# Fitting a helical minibinder to a DNA alkylation repair protein

How can a small helical protein cover a surface where oily and charged side chains lie side by side? Burying nonpolar groups is usually favorable, but covering a charge costs it the water around it, and every side chain must fit the space available. This is the problem posed by a largely helical site on a DNA alkylation repair protein from Micrococcales.

Target sequence: MTDEITAAEFHESLVALASPEQRQKYTRYFPGDDSFIGVRMGDVFALAGRVLAMPAHDIETLLESPIHEVRVGACSIMGKAATHRKASVERREELYELYLRRRDRIDTWDLVDLVAQQVVGGWLIDKPRDPLYALAGSSFWPERRTAVVSTAAFLRRGEITDTLRLARMLGDDENAAGLPRLTLLAGYLAREL

Starting binder, 63 residues: MKKLTKKELEEELAKSLLAFFKLMIKAFFQLVYDDENKEKYEKTIKDIKKAIVKLDKLISMMP

This is the structural model for those sequences.
Amino acid sequence: MTDEITAAEFHESLVALASPEQRQKYTRYFPGDDSFIGVRMGDVFALAGRVLAMPAHDIETLLESPIHEVRVGACSIMGKAATHRKASVERREELYELYLRRRDRIDTWDLVDLVAQQVVGGWLIDKPRDPLYALAGSSFWPERRTAVVSTAAFLRRGEITDTLRLARMLGDDENAAGLPRLTLLAGYLAREL
Amino acid sequence: MKKLTKKELEEELAKSLLAFFKLMIKAFFQLVYDDENKEKYEKTIKDIKKAIVKLDKLISMMP
């Protein structure tokens, strides 16, 4: 019943869903990036949803993978587990601490967006926000994106201050270059539009 | 026409910012990872454009 919750078993299940056709599609979107094996993201998210009890050390093993879809799975597990209705305070803290420990591996827009609100914002919603501003000052753009996207958790309570302050701090930062590339693909950030 | 109080403006801005974040994240995942449903993408893009117009208006009303 629980033998599918280890990192190795999750990895095996995910790799079994890979297809050459889907890998080719990812190659068109991400030329020169050979970290994809061709698993549809719907399948990754569905598999992640079945293993929300995965221990943090197994999630950390998945975050170490060179395979992009495996790291998407890890981040999906983290976000879903952090917002699960039965999530304890201890589990939410553990996932937040895992983010802090391994944020070097959460290094693309999709990985950030899977964890920022749920893990980081959700933990900090009733706490001092100093950690967000440390992330916003990082030289590593995915941490800067995490700071901004995390504030969406506060917006659900009507709290706009951190969102506006971070937007002001980072709005003129062309070296948040990952954001402009992702924004260009979506065409939707307020500053470029 | 109708003026918003400071509290009402902040509540509307929070709702609009949240909607914008949700739409932007959704659009990125649809565009990159679920690109076979053009109608879905076109709707999400249209909704983002509306959200941007509303955000611009609300931001212009801030002191």
């Amino acid at each position: 019943m629980t033998d599918e919750i280890t990192a190795a078993e999750f990895h095996e299940s995910l790799v079994a869903l890979a297809s050459p056709e889907q890998r080719q599609k990812y190659t068109r979107y991400f030329p020169g990036d050979d970290s994809f094996i061709g698993v549809r993201m719907g399948d990754v998210f569905a598999l992640a949803g079945r293993v929300l009890a995965m221990p943090a050390h197994d999630i950390e093993t998945l975050l170490e993978s060179p395979i992009h879809e495996v790291r998407v799975g890890a981040c999906s597990i983290m976000g879903k587990a952090a917002t699960h209705r039965k999530a304890s305070v201890e589990r939410r803290e553990e996932l937040y601490e895992l983010y802090l420990r391994r944020r070097d591996r959460i290094d693309t827009w999709d990985l950030v967006d899977l964890v920022a609100q749920q893990v980081v914002g959700g933990w900090l919603i009733d706490k001092p926000r100093d950690p967000l501003y440390a992330l916003a000052g990082s030289s590593f753009w995915p941490e800067r994106r995490t700071a901004v996207v995390s504030t969406a958790a506060f917006l659900r309570r009507g709290e706009i201050t951190d969102t506006l302050r971070l937007a002001r701090m980072l709005g003129d930062d062309e070296n948040a270059a990952g954001l402009p590339r992702l924004t260009l693909l979506a065409g939707y950030l307020a500053r470029e539009l | 026409m109708k003026k918003l109080t400071k509290k009402e403006l902040e509540e509307e801005l929070a709702k609009s910012l949240l909607a914008f974040f949700k739409l932007m994240i959704k659009a990125f995942f649809q565009l990159v990872y679920d690109d076979e449903n053009k109608e879905k993408y076109e709707k999400t893009i249209k909704d983002i454009k509306k959200a941007i117009v509303k955000l611009d208006k609300l931001i212009s009303m801030m002191p």

All structures and effects on binding described here are computed predictions, with no laboratory experiment behind them. Each round makes substitutions in the current lead, the best binder so far, and is compared with it.

## The first helix and its adjoining loop

Q: In round 1, what does A27V do to the starting design?

A: It ranks worse. Neither alanine nor valine at this position keeps a lasting hold on the target, yet the binder moves. Its Phe29 and Val32 leave target Trp109, and its Leu31 loses a backbone hydrogen bond to target Tyr29, although its Phe28 reaches target Asp110. Valine branches close to the backbone and suits helices less well than alanine, which may explain the disturbance.

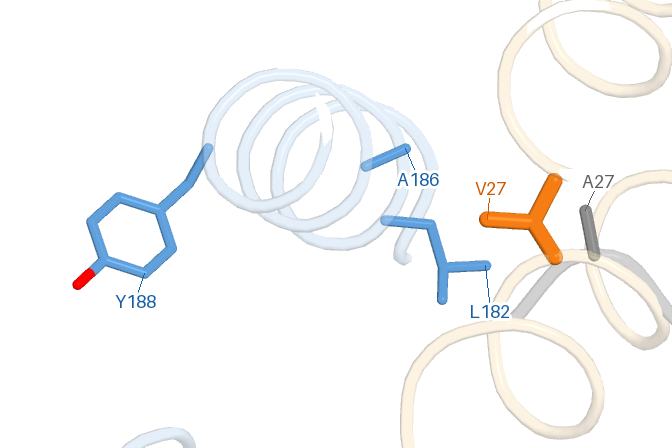
A27V near target Leu182, Ala186 and Tyr188, with the old side chain gray, the new one orange and target residues blue. Each close-up shows one of several predicted models, with close polar atoms joined by dashes; the description keeps to bonds found in a majority of the models.

Q: How does Y33W/D35E fare in round 2?

A: The pair ranks worse. Binder Tyr33 lies among target Tyr26, Phe30, Met41, Trp109 and Asp110, and hydrogen-bonds to that aspartate. Tryptophan, which has no hydroxyl, loses the bond and the Trp109 contact. In the binder's loop, Glu35 preserves the hydrogen bond from Asp35 to target Tyr29 and also rests against it. Position 33 is the likelier cause, but the substitutions are not tested separately.

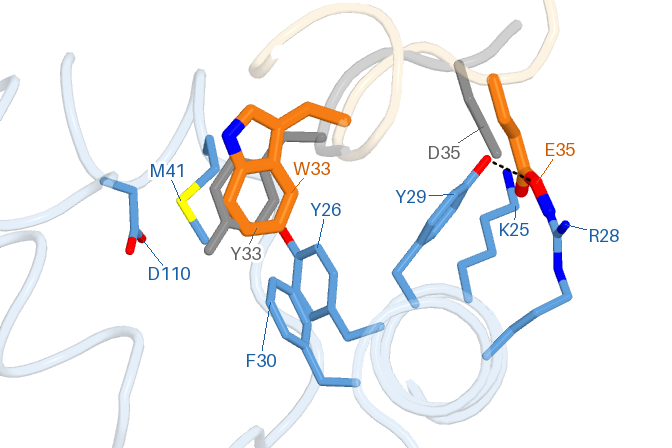
Y33W/D35E with target Tyr26, Tyr29, Phe30, Met41 and Asp110.

Q: What follows from L13T/L31I in round 3?

A: The ranking hardly moves. Binder Leu13 only grazes target Ile160 and Leu164, whereas threonine settles against Ile160. Binder Ile31 brushes target Tyr29 without the backbone hydrogen bond that Leu31 makes. These small changes may offset each other, and the starting design remains the current lead.

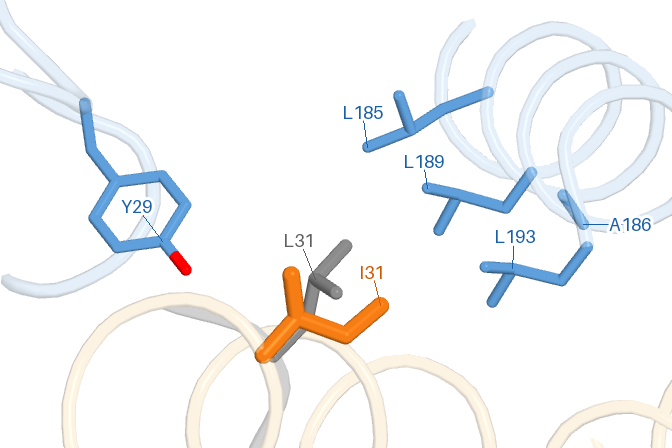
L31I near target Tyr29, Leu185, Leu189 and Leu193.

Q: What is the effect of F28N in round 4?

A: This design ranks better and becomes the current lead. Both phenylalanine and asparagine lie against target Trp109, so the contacts do not explain the gain. Perhaps a compact amide fits beside the indole ring more easily than a bulky phenyl group does.

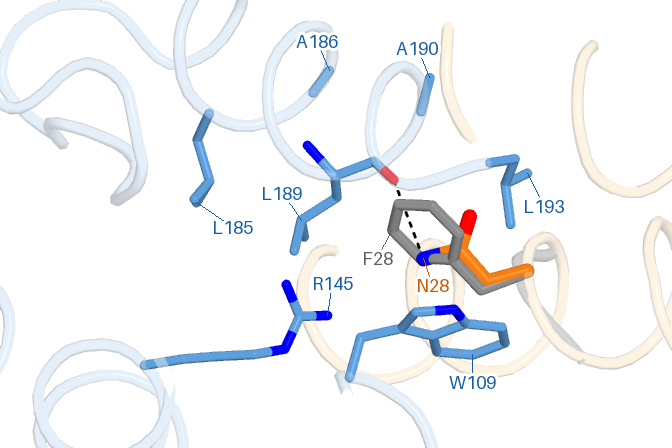
F28N with target Trp109, Arg145, Leu185 and Leu189.

## Contacts along both helices

Q: With Asn28 in place, what does L18R/L55I do in round 5?

A: It ranks about the same and is not kept. Binder Leu18 meets target Ala152, Leu155 and Arg156. Arginine retains the latter two, probably through its long carbon stem, but gives up Ala152 and brings a positive charge near Arg156. On the binder's second helix, Ile55 skims target Leu182, where Leu55 has no persistent partner. Any electrostatic cost is apparently small or offset.

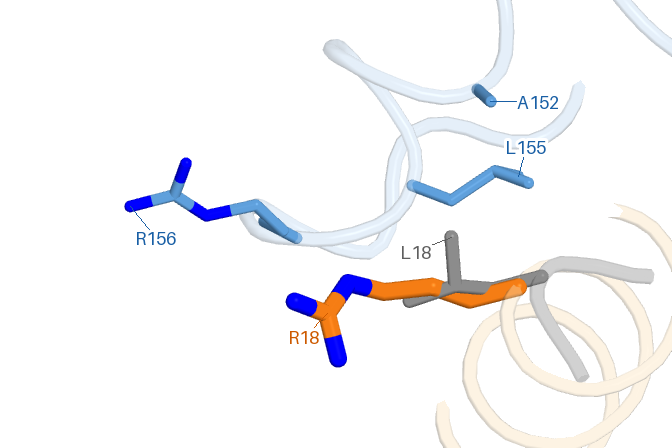
L18R beside target Ala152, Leu155 and Arg156.

Q: Where does A14L/V32I place in round 6?

A: It ranks far worse. Binder Ala14 sits against target Leu155 and Gly158, and leucine extends to Ile160 as well. Binder Val32 nestles among target Tyr29, Phe30 and Trp109, whereas isoleucine merely grazes Tyr26. The binder is displaced, separating its Leu18, Ile25 and Phe29 from target Ala152, Asp113 and Trp109, respectively. Extra bulk in snug spaces may be responsible, though this round cannot divide the blame.

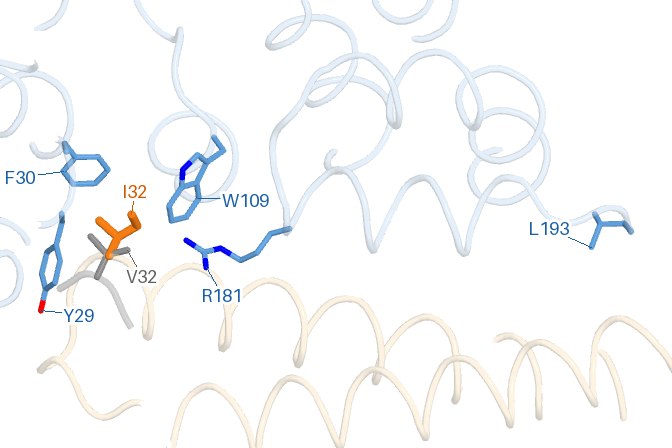
V32I with target Tyr29, Phe30 and Trp109.

Q: How does F21I/F29W compare in round 7?

A: The pair ranks better, and both substitutions join Asn28 in the current lead. Binder Phe21 contacts target Val148, Ala152, Leu155 and Thr163, while the smaller isoleucine only brushes Val148, Thr151 and Leu155. Binder Trp29 keeps the contacts of Phe29 with target Phe45, Trp109 and Asp110, and exchanges Leu114 for Met41. Nearby, binder Leu31 trades its hydrogen bond with target Tyr29 for packing, and binder Tyr33 leaves target Phe30.

The broader indole may fill its aromatic surroundings better, or the smaller residue at 21 may let the helix settle. Neither substitution can be credited alone.

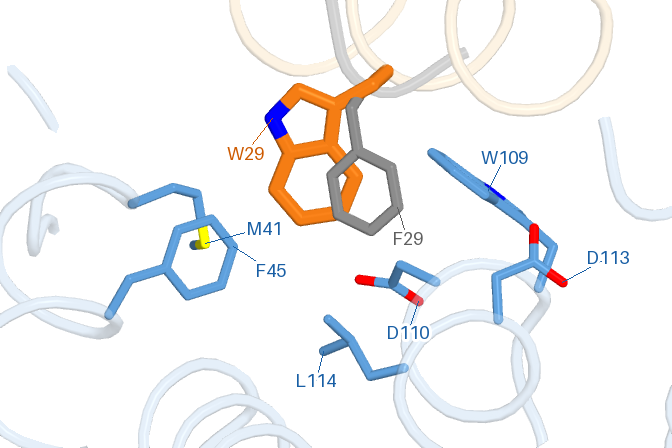
F29W among target Met41, Phe45, Trp109, Asp110 and Leu114.

Q: What does D56E change in round 8?

A: The ranking stays level, so the current lead stands. Asp56, on the binder's second helix, has no regular target partner. Glutamate is one carbon longer and reaches target Tyr188, but this contact seems to add little.

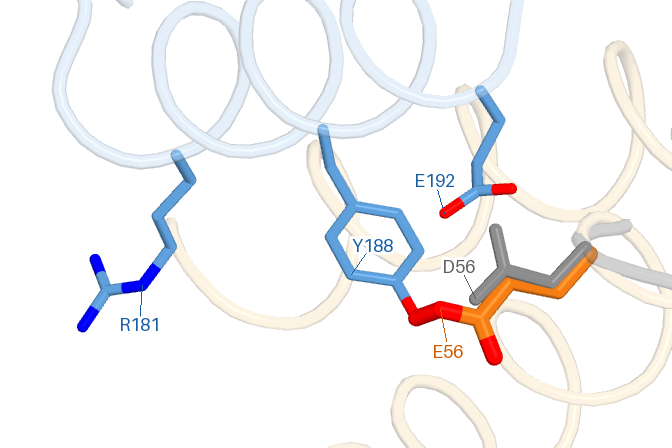
D56E near target Arg181, Tyr188 and Glu192.

Q: How is L18Y received in round 9?

A: It ranks about the same. Like leucine, tyrosine lies against target Ala152, Leu155 and Arg156, suggesting that this patch has room for a ring. Binder Lys22 gains a hydrogen bond to target Gln117, and binder Leu31 switches back to hydrogen bonding with target Tyr29, with no net benefit.

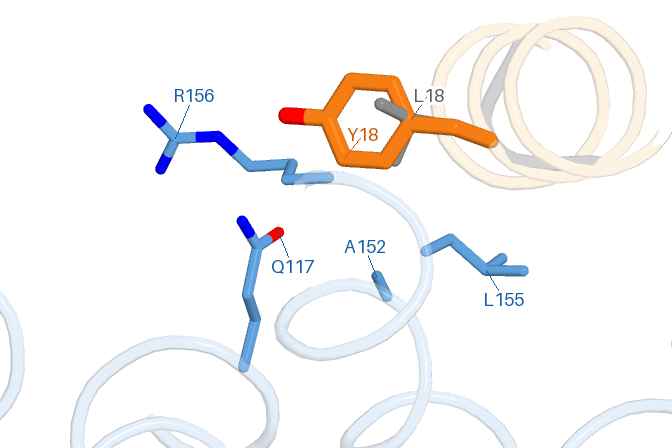
L18Y with target Gln117, Ala152, Leu155 and Arg156.

Q: What comes of I59F in round 10?

A: No clear change in rank results. Ile59, near the end of the binder's second helix, does not consistently meet the target, while phenylalanine reaches target Leu164 and Tyr188. Binder Leu17 meanwhile loses target Thr163, so the new packing may simply replace some of the old.

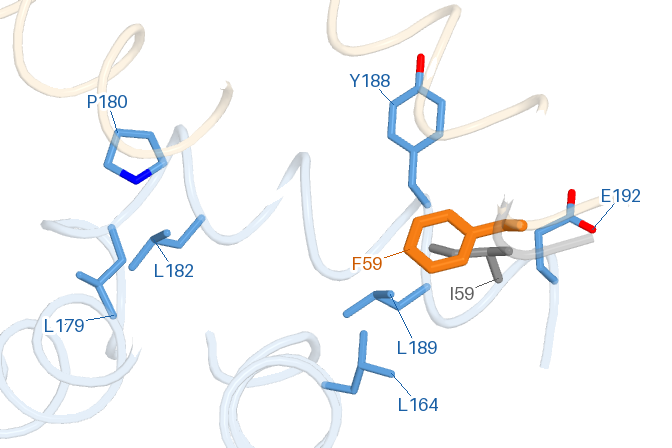
I59F near target Leu164, Leu182 and Tyr188.

Q: What happens when round 11 combines them as L18Y/I59F?

A: The combination ranks level with the current lead and is set aside. Binder Tyr18 keeps leucine's partners and hydrogen-bonds to target Gln117, as does binder Lys22. Binder Phe59 reaches target Leu164. Exposed hydrogen bonds often just replace bonds to water, which could be why these bring no advantage.

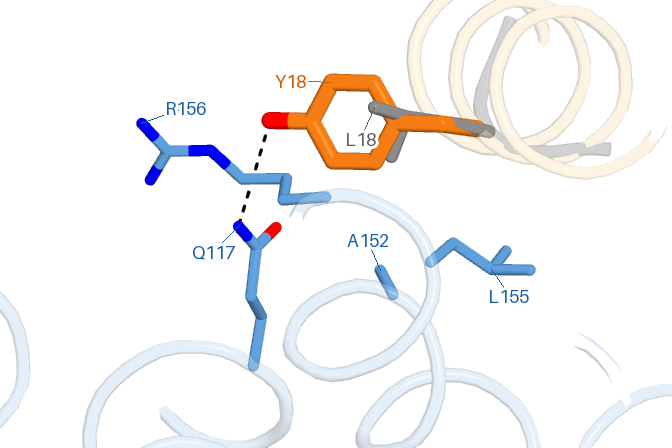
L18Y, from the paired design, with target Gln117, Ala152, Leu155 and Arg156.

## The ends and edges of the interface

Q: What does L31K do in round 12?

A: It leaves the ranking essentially unchanged. Binder Leu31 leans on target Tyr29, whereas lysine bonds to it through the backbone and rests against target Leu193. A backbone bond needs no particular side chain, and lysine's stem can supply nonpolar contact, so either residue appears to serve.

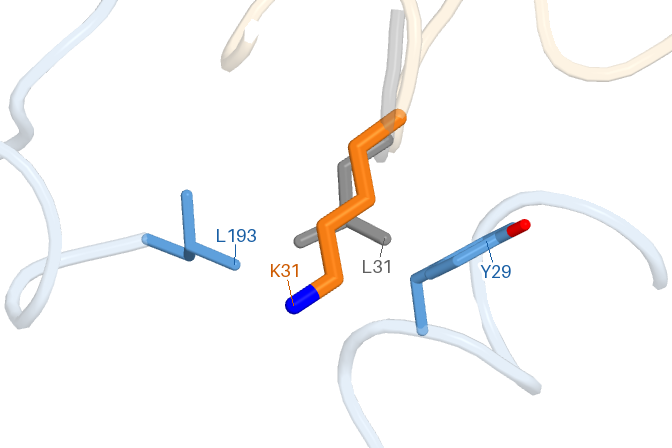
L31K beside target Tyr29 and Leu193.

Q: How does A14L fare by itself in round 13?

A: It ranks worse. Binder Ala14 faces target Gly158, in a loop, and leucine keeps that contact while adding Ile160. Binder Ile21 gains target Ala152, but binder Leu31 comes away from target Tyr29. Glycine allows a close approach, so a larger side chain opposite it plausibly nudges the helix out of place. This fits round 6, although the different current lead prevents assigning that larger drop to V32I.

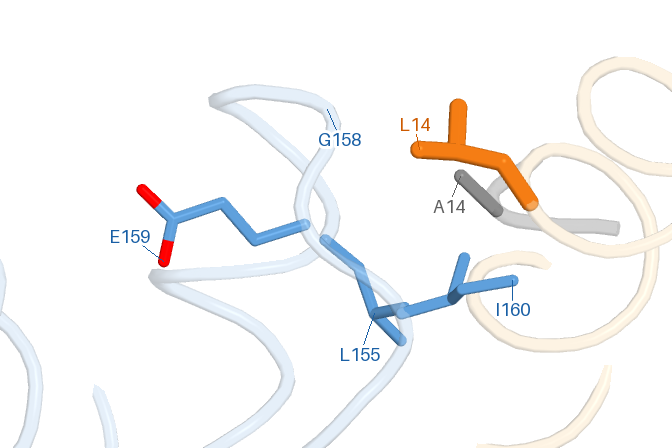
A14L against target Leu155, Gly158, Glu159 and Ile160.

Q: What is the result of E10D in round 14?

A: The two designs rank alike. Glutamate and aspartate at this binder position both touch target Ile160 and carry the same charge, so side-chain length seems unimportant here.

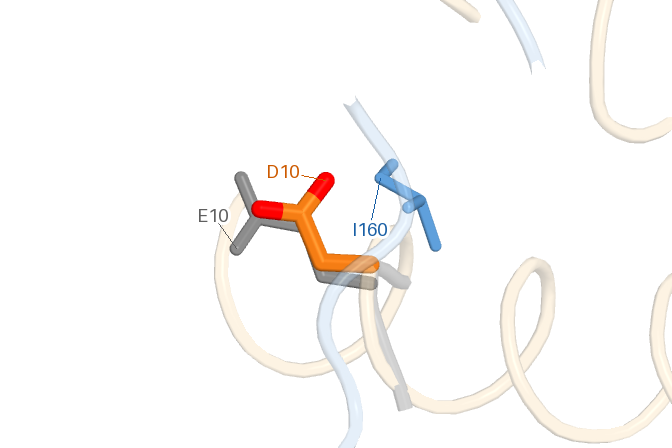
E10D next to target Ile160.

Q: How does M61Q compare in round 15?

A: It ranks about the same. Neither methionine nor glutamine at this end of the binder maintains contact with the target. Far away, binder Leu31 and Asp35 gain hydrogen bonds to target Tyr29. Such bonds come and go between variants and may reflect small variations in the modelled complex.

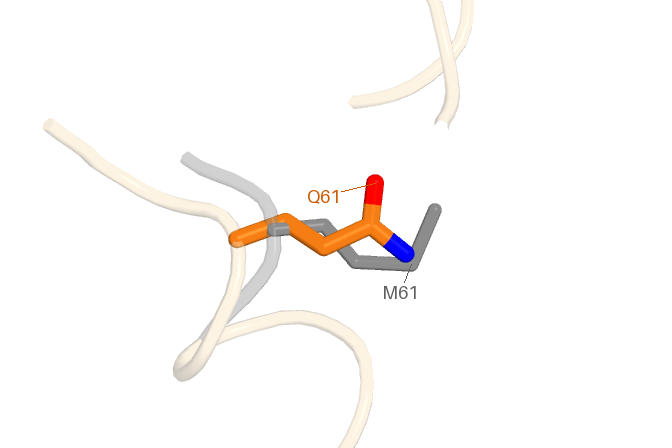
M61Q, with no target residue close enough to be drawn.

Q: What does I59Y bring in round 16?

A: The ranking again holds steady. Tyrosine reaches target Leu164 and Gly178, which isoleucine does not. Binder Met24 and Asp56 pick up target Ala190 and Leu179, respectively, while binder Leu31 loses target Tyr29. As with phenylalanine, a ring here adds contact without improving predicted binding.

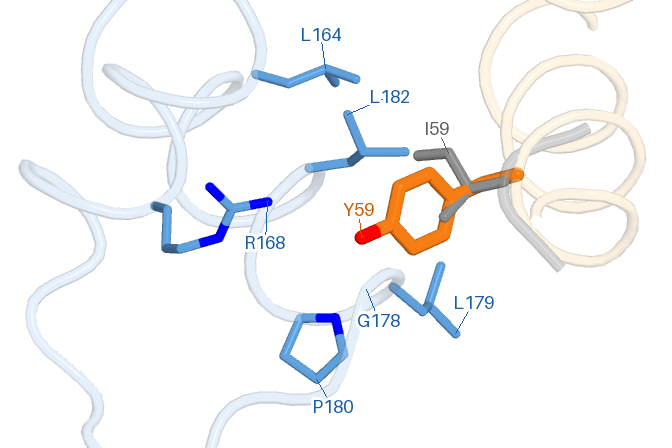
I59Y near target Leu164, Gly178, Leu179 and Leu182.

## What the target asks of a binder

The best design is the lead from round 7, carrying F21I/F28N/F29W. It ranks far better than the starting design, and its interface is predicted with confidence.

Final binder: MKKLTKKELEEELAKSLLAFIKLMIKANWQLVYDDENKEKYEKTIKDIKKAIVKLDKLISMMP

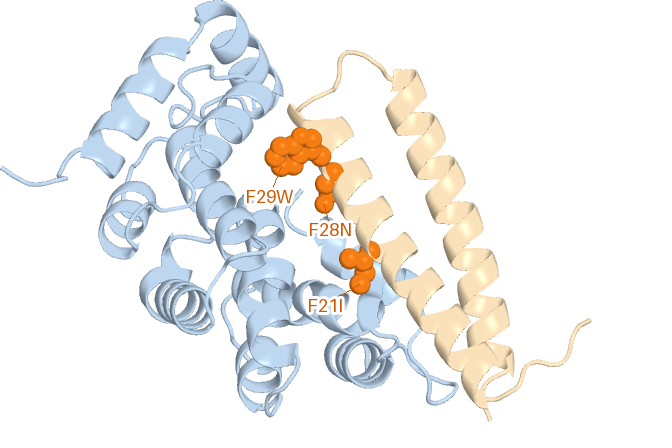
The whole final complex, with the target pale blue, the binder pale orange and side chains that differ from the start as orange spheres.

The predictions favor a long first helix that spans two patches. At the aromatic patch around target Trp109, they prefer asparagine to phenylalanine at binder position 28, and tryptophan at 29 when accompanied by isoleucine at 21. Binder Val32 fits among target Tyr29, Phe30 and Trp109. Binder Tyr33 offers both a ring for packing and a hydroxyl for polar partners, hydrogen-bonding to target His68 and Asp110. Just beyond it, binder Glu36 forms a salt bridge with target Lys25.

At the other patch, the favored design has a small alanine at 14 facing target Gly158, with nonpolar Leu17 and Leu18 around target Leu155. Binder Phe20 covers target Leu182 and Leu185, though positions 17 and 20 are never varied.

The predictions argue against leucine at 14 and valine at 27, and less certainly against tryptophan at 33 and isoleucine at 32, which appear only in pairs. Binder positions 10, 18, 31, 56, 59 and 61 tolerate the alternatives tried, and new contacts there bring no clear gain. Overall, the predictions favor close fit along the first helix over added contacts at the margins.